# Side chain by side chain: a minibinder for a PadR regulator

The target is a PadR family transcriptional regulator from Eubacteriales.

Target sequence: MKYGGEPVLGSDVMRGYNDMLILCLLCEDDSYGYAISREIERRSGGRYPIKETTLYAAFGRLEKQGYIAPYQGSETQGRPRTYYTITDDGRKAYAAKCAEWRILKTVVDCFAKEDMKDGSNS

Starting minibinder: ETVEEKRRRIRRQKRRLERRIERLQRRLRRLSGNPEDIGPPKIPSYRAAQQEIINLLAEAENTLEAAEKNLSDAGIAQAEALIDQAEAILDAL

The predicted pose of the binder on its target:
Amino acid sequence: MKYGGEPVLGSDVMRGYNDMLILCLLCEDDSYGYAISREIERRSGGRYPIKETTLYAAFGRLEKQGYIAPYQGSETQGRPRTYYTITDDGRKAYAAKCAEWRILKTVVDCFAKEDMKDGSNS
Amino acid sequence: ETVEEKRRRIRRQKRRLERRIERLQRRLRRLSGNPEDIGPPKIPSYRAAQQEIINLLAEAENTLEAAEKNLSDAGIAQAEALIDQAEAILDAL
Repeated sequence: MKYGGEPVLGSDVMRGYNDMLILCLLCEDDSYGYAISREIERRSGGRYPIKETTLYAAFGRLEKQGYIAPYQGSETQGRPRTYYTITDDGRKAYAAKCAEWRILKTVVDCFAKEDMKDGSNS
Repeated sequence: ETVEEKRRRIRRQKRRLERRIERLQRRLRRLSGNPEDIGPPKIPSYRAAQQEIINLLAEAENTLEAAEKNLSDAGIAQAEALIDQAEAILDAL
């Protein structure tokens, strides 16, 4: 299938980053599970349609760590819905993950010689 | 068994287990009373069990993906065991 439209990133590759993606979105605004999953898919250009169980496993972990807190909000049609807000500790955790990623990227880029580095290895 | 025969068999087993996961996800949504969201369950004392089921199913999905890549019978068996555990917890509620 040439045009499957399927994500190129598996859950294994993304396992260590789900928490950071969620915290990133919650730093921008409070949100709820479905909206967060849609935004991750949209912002990744369809490359990462995070699975619902993976998302809620991450919510459980982040809540237990004190990085996010749930609260009951309402939808425009009166249906109650669980929203999440990021805590101060969660904002610090997100910042730490971003700093870690920048270091990781620098290291990986030393070896990921796909194209435009000034190495003459083509 | 050839590598290609094993690949087809592993894919069939993975699809069967994915359908089981989907059915369990639908049951989880019914606990919350929301067809679109696995939010907190209507019965608050179920929350810890619900979270355990969610965690088991997430691990099963990861295990299935790895099993397919590695053509691993052990990985399929491990994923099935995780799904069995999740189902048993849910059935007890």

Every structure and binding outcome here is computed rather than measured.

## 1. Q25→N + P40→I

Q: The binder's Q25, in helix 1, rests against target T53, and its loop residue P40 against target T82. Is Q25→N + P40→I predicted to enhance affinity, reduce it, or be neutral?

A: Affinity-reducing, in the model. No reliable bound arrangement emerges, and the effect of shortening the amide cannot be separated from that of removing the rigid proline. The starting design stays.

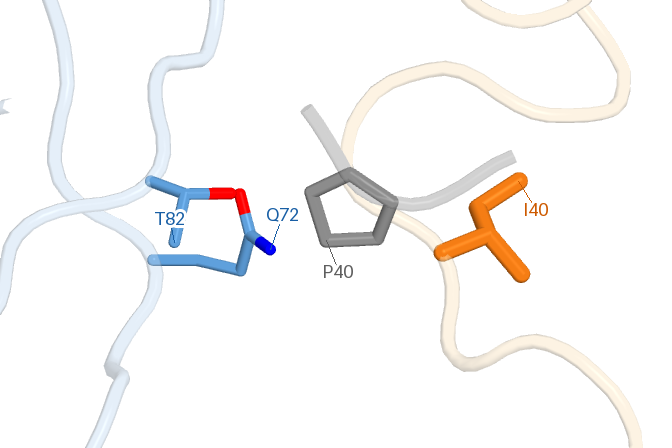
P40→I near target Q72 and T82, with the variant overlaid on the earlier pose, the old side chain gray, the new one orange and target residues blue. Throughout, dashed lines are the polar contacts of just the one model drawn; the text counts only contacts that most of the models share.

## 2. N55→F + E65→K

Q: In binder helix 2, N55 grazes target A57, while E65 contacts target G10 and hydrogen-bonds to target S11. What is the predicted effect of N55→F + E65→K on binding?

A: Negative. The binder cannot be placed with confidence, so the starting design stands. Lysine cannot accept hydrogen bonds as glutamate does, a plausible cause, though the bulky phenylalanine may contribute.

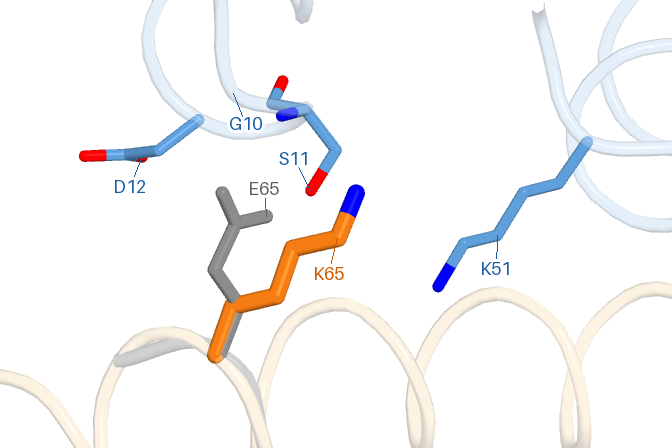
E65→K overlaid on the earlier pose, near target G10, S11, D12 and K51.

## 3. Q25→N + Y46→D + A49→R

Q: Binder Q25 touches target T53, while Y46 and A49, in binder helix 2, have no stable target contacts. Does Q25→N + Y46→D + A49→R improve the modelled interface?

A: Yes, predicted binding improves, making this the best design so far. N25 only brushes target E52 and T53, and D46 and R49 find no lasting partner, so the contacts do not explain the gain. All three replacements carry forward.

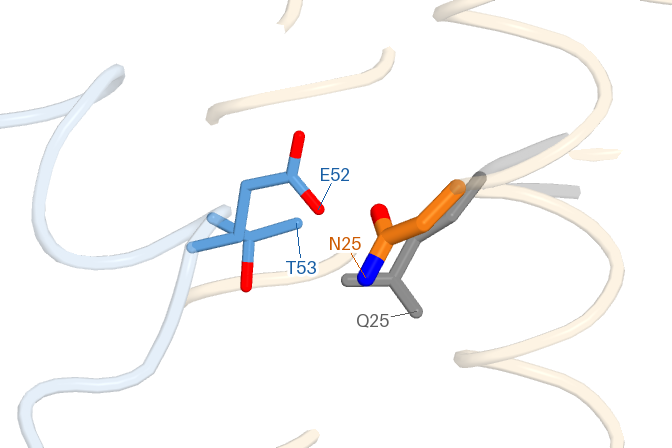
Q25→N beside target E52 and T53.

## 4. S32→W

Q: S32, in binder helix 1, has no consistent contact with the target. Which way does predicted binding move with S32→W?

A: Downward, so serine stays. Tryptophan finds no steady partner either, but other contacts shift. Binder P35 and E36 engage target Y56, while I38 loses its packing against target E52 and Y56, and L57 leaves target T53. The large ring may indirectly rearrange the loop at the expense of useful nonpolar contacts.

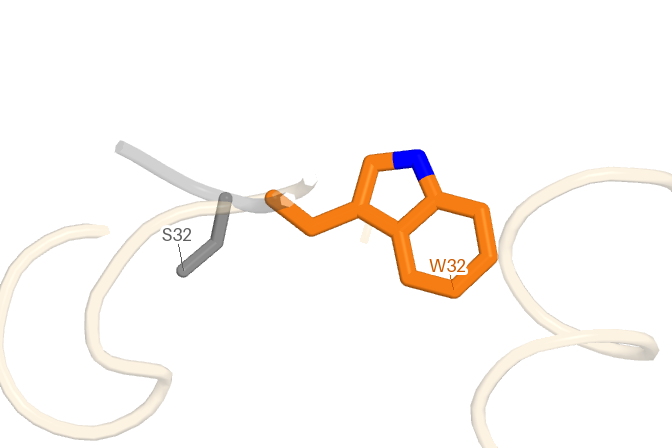
S32→W, with the old binder overlaid on the new pose and no target residue close enough to draw.

## 5. I38→Y + S45→A + E61→N

Q: The binder's loop residue I38 lies against target E52 and Y56. In helix 2, S45 has no regular partner, and E61 touches target K51 and hydrogen-bonds to target T53. How does I38→Y + S45→A + E61→N classify for predicted affinity?

A: Strongly affinity-reducing, with no dependable complex, and it is dropped. Tyrosine may fit the isoleucine's space poorly, or asparagine may fall short of glutamate's partners.

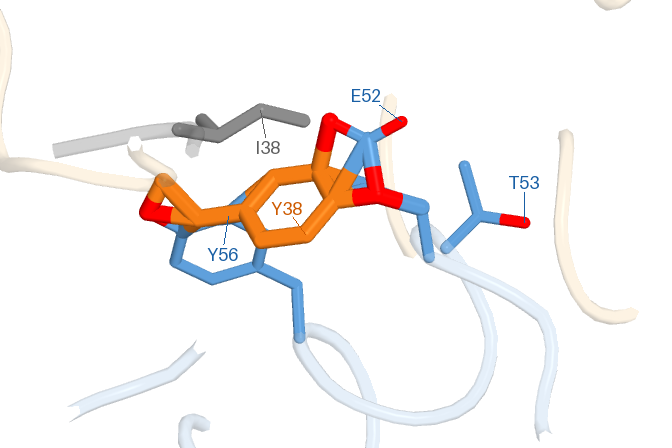
I38→Y with target E52, T53 and Y56.

## 6. P40→I

Q: P40, in the binder loop, sits against target T82. What is the computed effect of P40→I alone on binding?

A: Neutral, or close to it. Isoleucine keeps the T82 contact, while binder N62 stops packing against target R15. In this background, one nonpolar side chain seems to stand in for the other, and the best design so far keeps its proline.

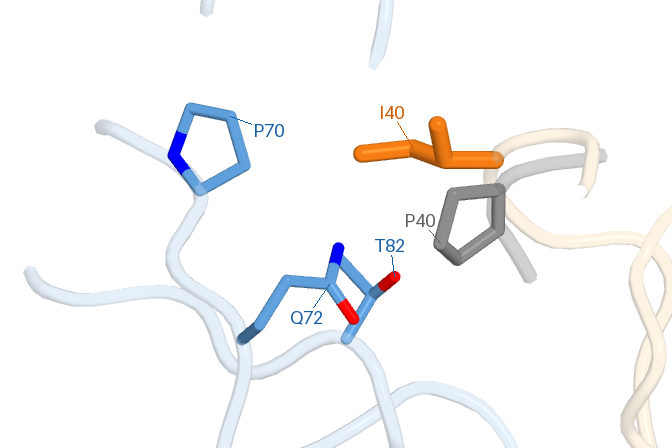
P40→I with target P70, Q72 and T82.

## 7. G33→N

Q: G33, in the binder loop, makes no sustained target contact. Does G33→N improve the predicted fit?

A: No, modelled binding worsens, and glycine stays. Asparagine merely skims target R79. Glycine allows backbone angles that are harder for other residues, so the loop may depend on that freedom as it leaves helix 1.

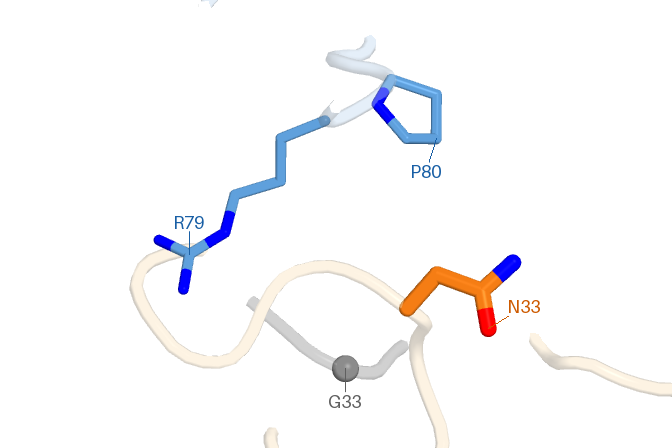
G33→N near target R79 and P80.

## 8. S32→D + E65→N

Q: Binder S32 lacks a steady partner, whereas E65 nestles against target G10 and S11, hydrogen-bonding to the serine's backbone and side chain. Where does predicted binding go with S32→D + E65→N?

A: Sharply downward, with no trustworthy placement, and the pair is discarded. Asparagine removes a negative charge close to target D12 but may be too short to reach S11. The aspartate could also be responsible.

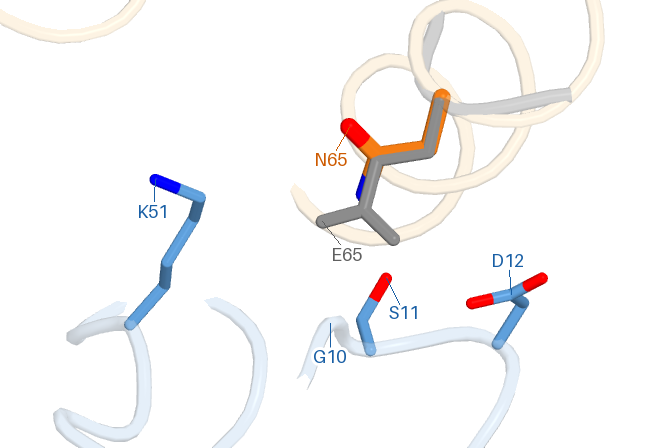
E65→N superimposed on the earlier pose, with target G10, S11, D12 and K51.

## 9. R29→K + R47→K + K69→M

Q: Binder R29, in helix 1, and R47 and K69, in helix 2, form salt bridges with target E52, E63 and D12 respectively. Is R29→K + R47→K + K69→M expected to raise affinity, lower it, or leave it alone?

A: It greatly lowers predicted affinity, leaving the binder's position uncertain, and is not kept. Methionine cannot form a salt bridge, and lysine keeps arginine's charge without its reach or branched hydrogen-bonding tip. Any of these losses could matter.

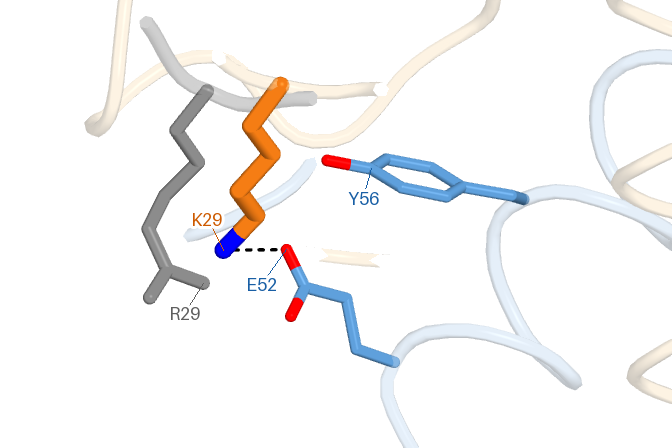
R29→K beside target E52 and Y56.

## 10. R47→F + I54→V

Q: In binder helix 2, R47 pairs with target E63, and I54 presses against target T53, Y56 and A57. What is the predicted effect of R47→F + I54→V on binding?

A: Strongly negative. No convincing complex forms, and neither replacement is retained. Phenylalanine removes the charge that E63 pairs with, while valine trims a carbon from a packed surface, so either or both may be responsible.

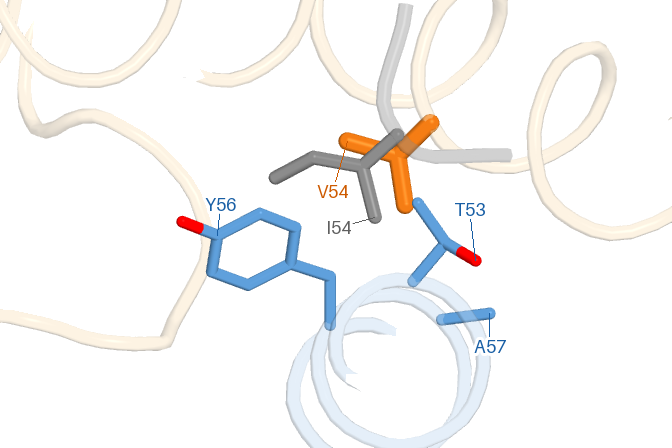
I54→V against target T53, Y56 and A57.

## 11. D37→I + N62→Q + E65→L

Q: The binder's loop residue D37 hydrogen-bonds to the target's Y34 backbone, touches its Y56 and forms a salt bridge with its R81. Binder N62 and E65 both hydrogen-bond to target S11. Does D37→I + N62→Q + E65→L improve modelled complementarity?

A: No, predicted binding is far worse, with no settled arrangement, and the variant is set aside. Isoleucine and leucine side chains cannot hydrogen-bond, so two separate polar patches may be disrupted at once.

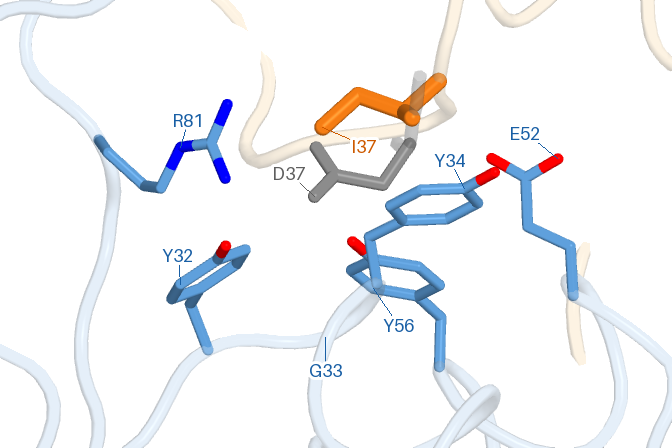
D37→I among target Y34, E52, Y56 and R81.

## 12. D37→F

Q: Binder D37 links the loop to target Y34, Y56 and R81. In which direction does computed binding move with D37→F alone?

A: Steeply downward, without a reliable docking position, so aspartate stays. This time the loss belongs to a single replacement. The site probably needs a small, charged hydrogen-bond acceptor, although the ring's bulk could matter as much as the missing charge.

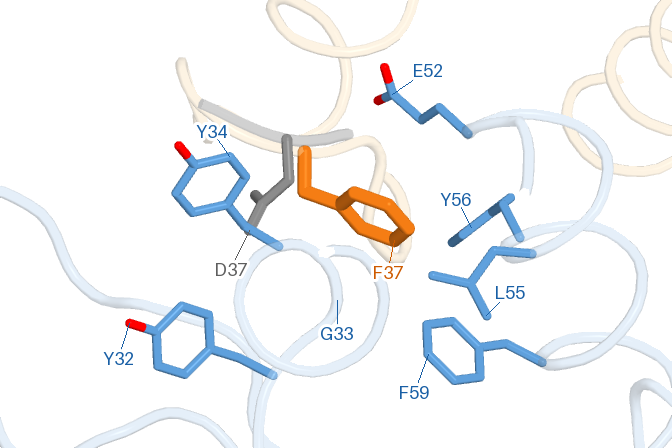
D37→F among target Y32, Y34, E52, Y56 and F59.

## 13. I38→K + E61→Q

Q: Binder I38 leans on target E52 and Y56, and binder E61 meets target K51 and T53. How should the predicted affinity change from I38→K + E61→Q be classed?

A: As a large reduction, with no credible bound model, and both replacements are dropped. Lysine might seem a good partner for target E52, but it gives up isoleucine's compact nonpolar shape. Glutamine also removes a negative charge beside target K51, which may add to the loss.

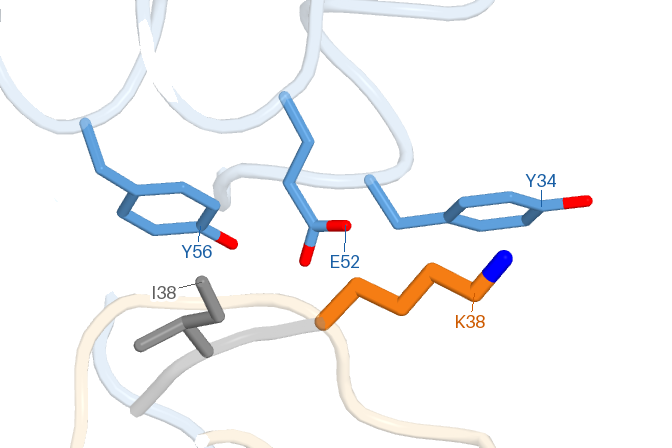
I38→K overlaid on the earlier pose, near target Y34, E52 and Y56.

## 14. E52→R + T63→V

Q: The binder's own E52 and T63, both in helix 2, have no persistent target contacts. What is the modelled effect of E52→R + T63→V on binding?

A: Positive, and this becomes the best design so far. Neither new side chain engages the target steadily, so contacts offer no explanation. A change in overall charge or in the binder's internal packing is possible.

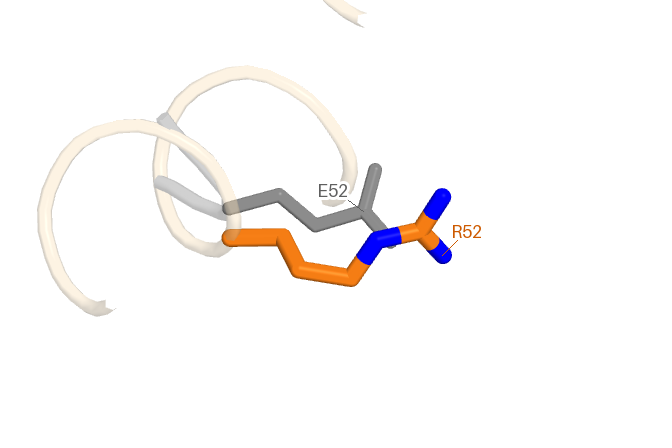
Binder E52→R, with no target residue near enough to show.

## 15. N25→L + I38→Y + P40→L

Q: Binder N25 grazes target T53, and P40 touches target T82. I38 contacts target E52, T53 and Y56, with a backbone hydrogen bond to that glutamate. Does N25→L + I38→Y + P40→L improve the predicted interface?

A: No, computed binding worsens, and nothing carries forward. L25 rests on target T53, and L40 adds target P70 and a backbone hydrogen bond to T82. But Y38 retains only target Y56, and binder D37 loses its hydrogen bonds to target Y34 and Y56. Those losses in the loop may outweigh the gains.

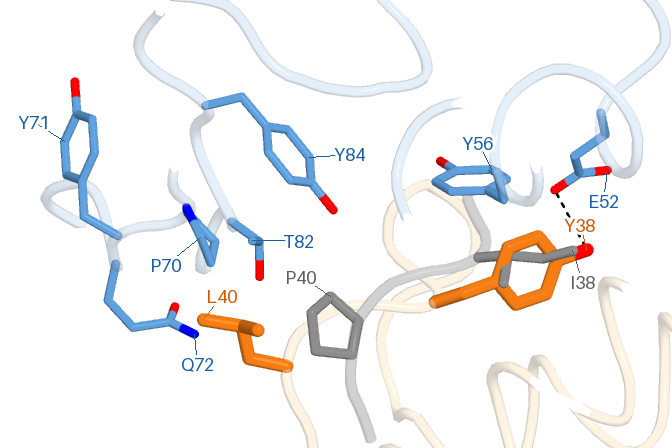
I38→Y and P40→L with target E52, Y56, P70 and T82.

## 16. P40→I

Q: Binder P40 still rests on target T82, now in a design carrying R52 and V63. Which way does predicted binding move with P40→I?

A: Sharply upward, giving a new best design so far. I40 lies against target P70 and T82, and its backbone hydrogen-bonds to T82. Binder N34 gains contact with target R79, D37 trades packing on target Y56 for target G33, and G39 adds a backbone hydrogen bond to target Y56.

Unlike proline, isoleucine has a backbone NH and more freedom to rotate, which may let the loop settle along the target's strands. The same replacement was neutral in variant 6, so its benefit appears to depend on the rest of the binder.

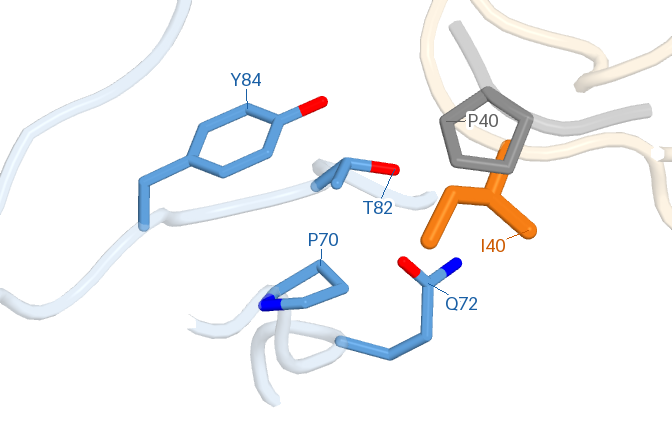
P40→I with target P70, Q72, T82 and Y84.

## 17. E36→H + I38→V + N62→H

Q: In the binder loop, E36 touches target Y34 and forms a salt bridge with target R81, while I38 meets target E52 and Y56. Binder N62 hydrogen-bonds to target S11. Is E36→H + I38→V + N62→H predicted to be affinity-enhancing, affinity-reducing or neutral?

A: Affinity-reducing, as modelled, and it is not adopted. H36 only brushes target E75 and R81, V38 holds target Y56 but loses E52, and H62 bonds to target R15 instead. The salt bridge from binder K69 to target D12 also disappears. Lost charge pairing is a plausible cause, though no replacement is isolated.

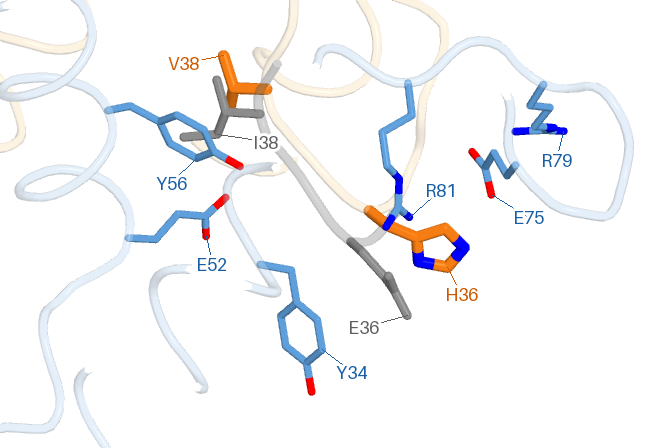
E36→H and I38→V with target Y34, E52, Y56, E75 and R81.

## 18. D37→I + I38→V + E61→S

Q: Binder D37 hydrogen-bonds to target Y34 and Y56 and pairs with target R81. I38 sits against target E52 and Y56, and E61 against target K51. What is the predicted effect of D37→I + I38→V + E61→S on binding?

A: Strongly negative, with no well-defined complex, so the best design so far stands. Losing the aspartate is a likely contributor, given variant 12, but the two shortened side chains may also cost packing.

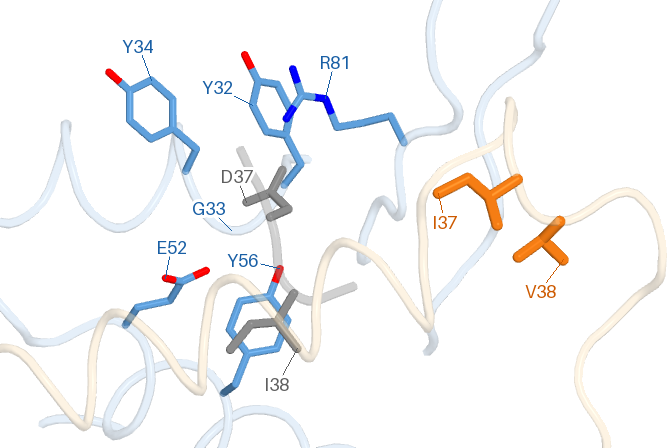
D37→I and I38→V superimposed on the earlier pose, with target Y34, E52, Y56 and R81.

## What this target wants from a binder

The best design overall is variant 16, predicted to bind far better than the start. It carries Q25→N + P40→I + Y46→D + A49→R + E52→R + T63→V.

Final sequence: ETVEEKRRRIRRQKRRLERRIERLNRRLRRLSGNPEDIGIPKIPSDRARQQRIINLLAEAENVLEAAEKNLSDAGIAQAEALIDQAEAILDAL

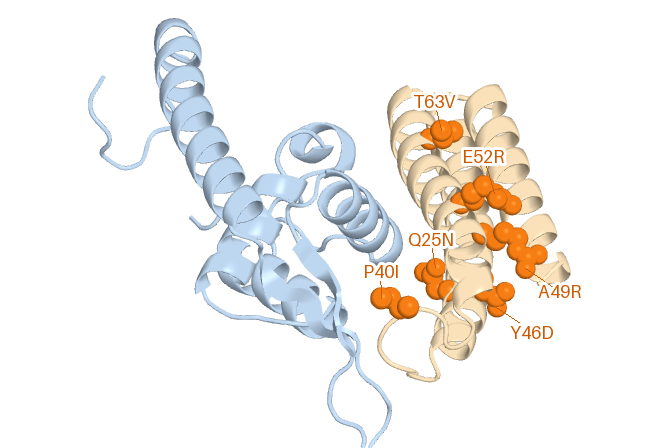
The final complex, with the target pale blue, the binder pale orange and side chains that differ from the start as orange spheres.

The predictions favor a binder loop that combines acidic and compact nonpolar side chains. E36 and D37 pair with target R81, and D37 also hydrogen-bonds to target Y34 and Y56. I38 covers target E52 and Y56, while I40, in a suitable background, fits against target P70 and T82.

Along the helices, they favor positive side chains at R29, R47 and K69, facing target E52, E63 and D12. Nonpolar I54, L57 and A58 cover the target's T53, Y56 and A57 patch. Acidic E61 meets target K51, and polar N62 and E65 hydrogen-bond to target S11. Support for these preferences is less direct, since it comes from modelled contacts and combined replacements.

The clearest things to avoid in the binder are phenylalanine at 37, tryptophan at 32 and asparagine in place of G33. Every variant that replaced I38, R47, E61 or E65 also lost predicted binding, always alongside other changes. The predictions favor keeping those contacts while exploring positions with little direct hold on the target, then retesting neutral replacements as the binder changes.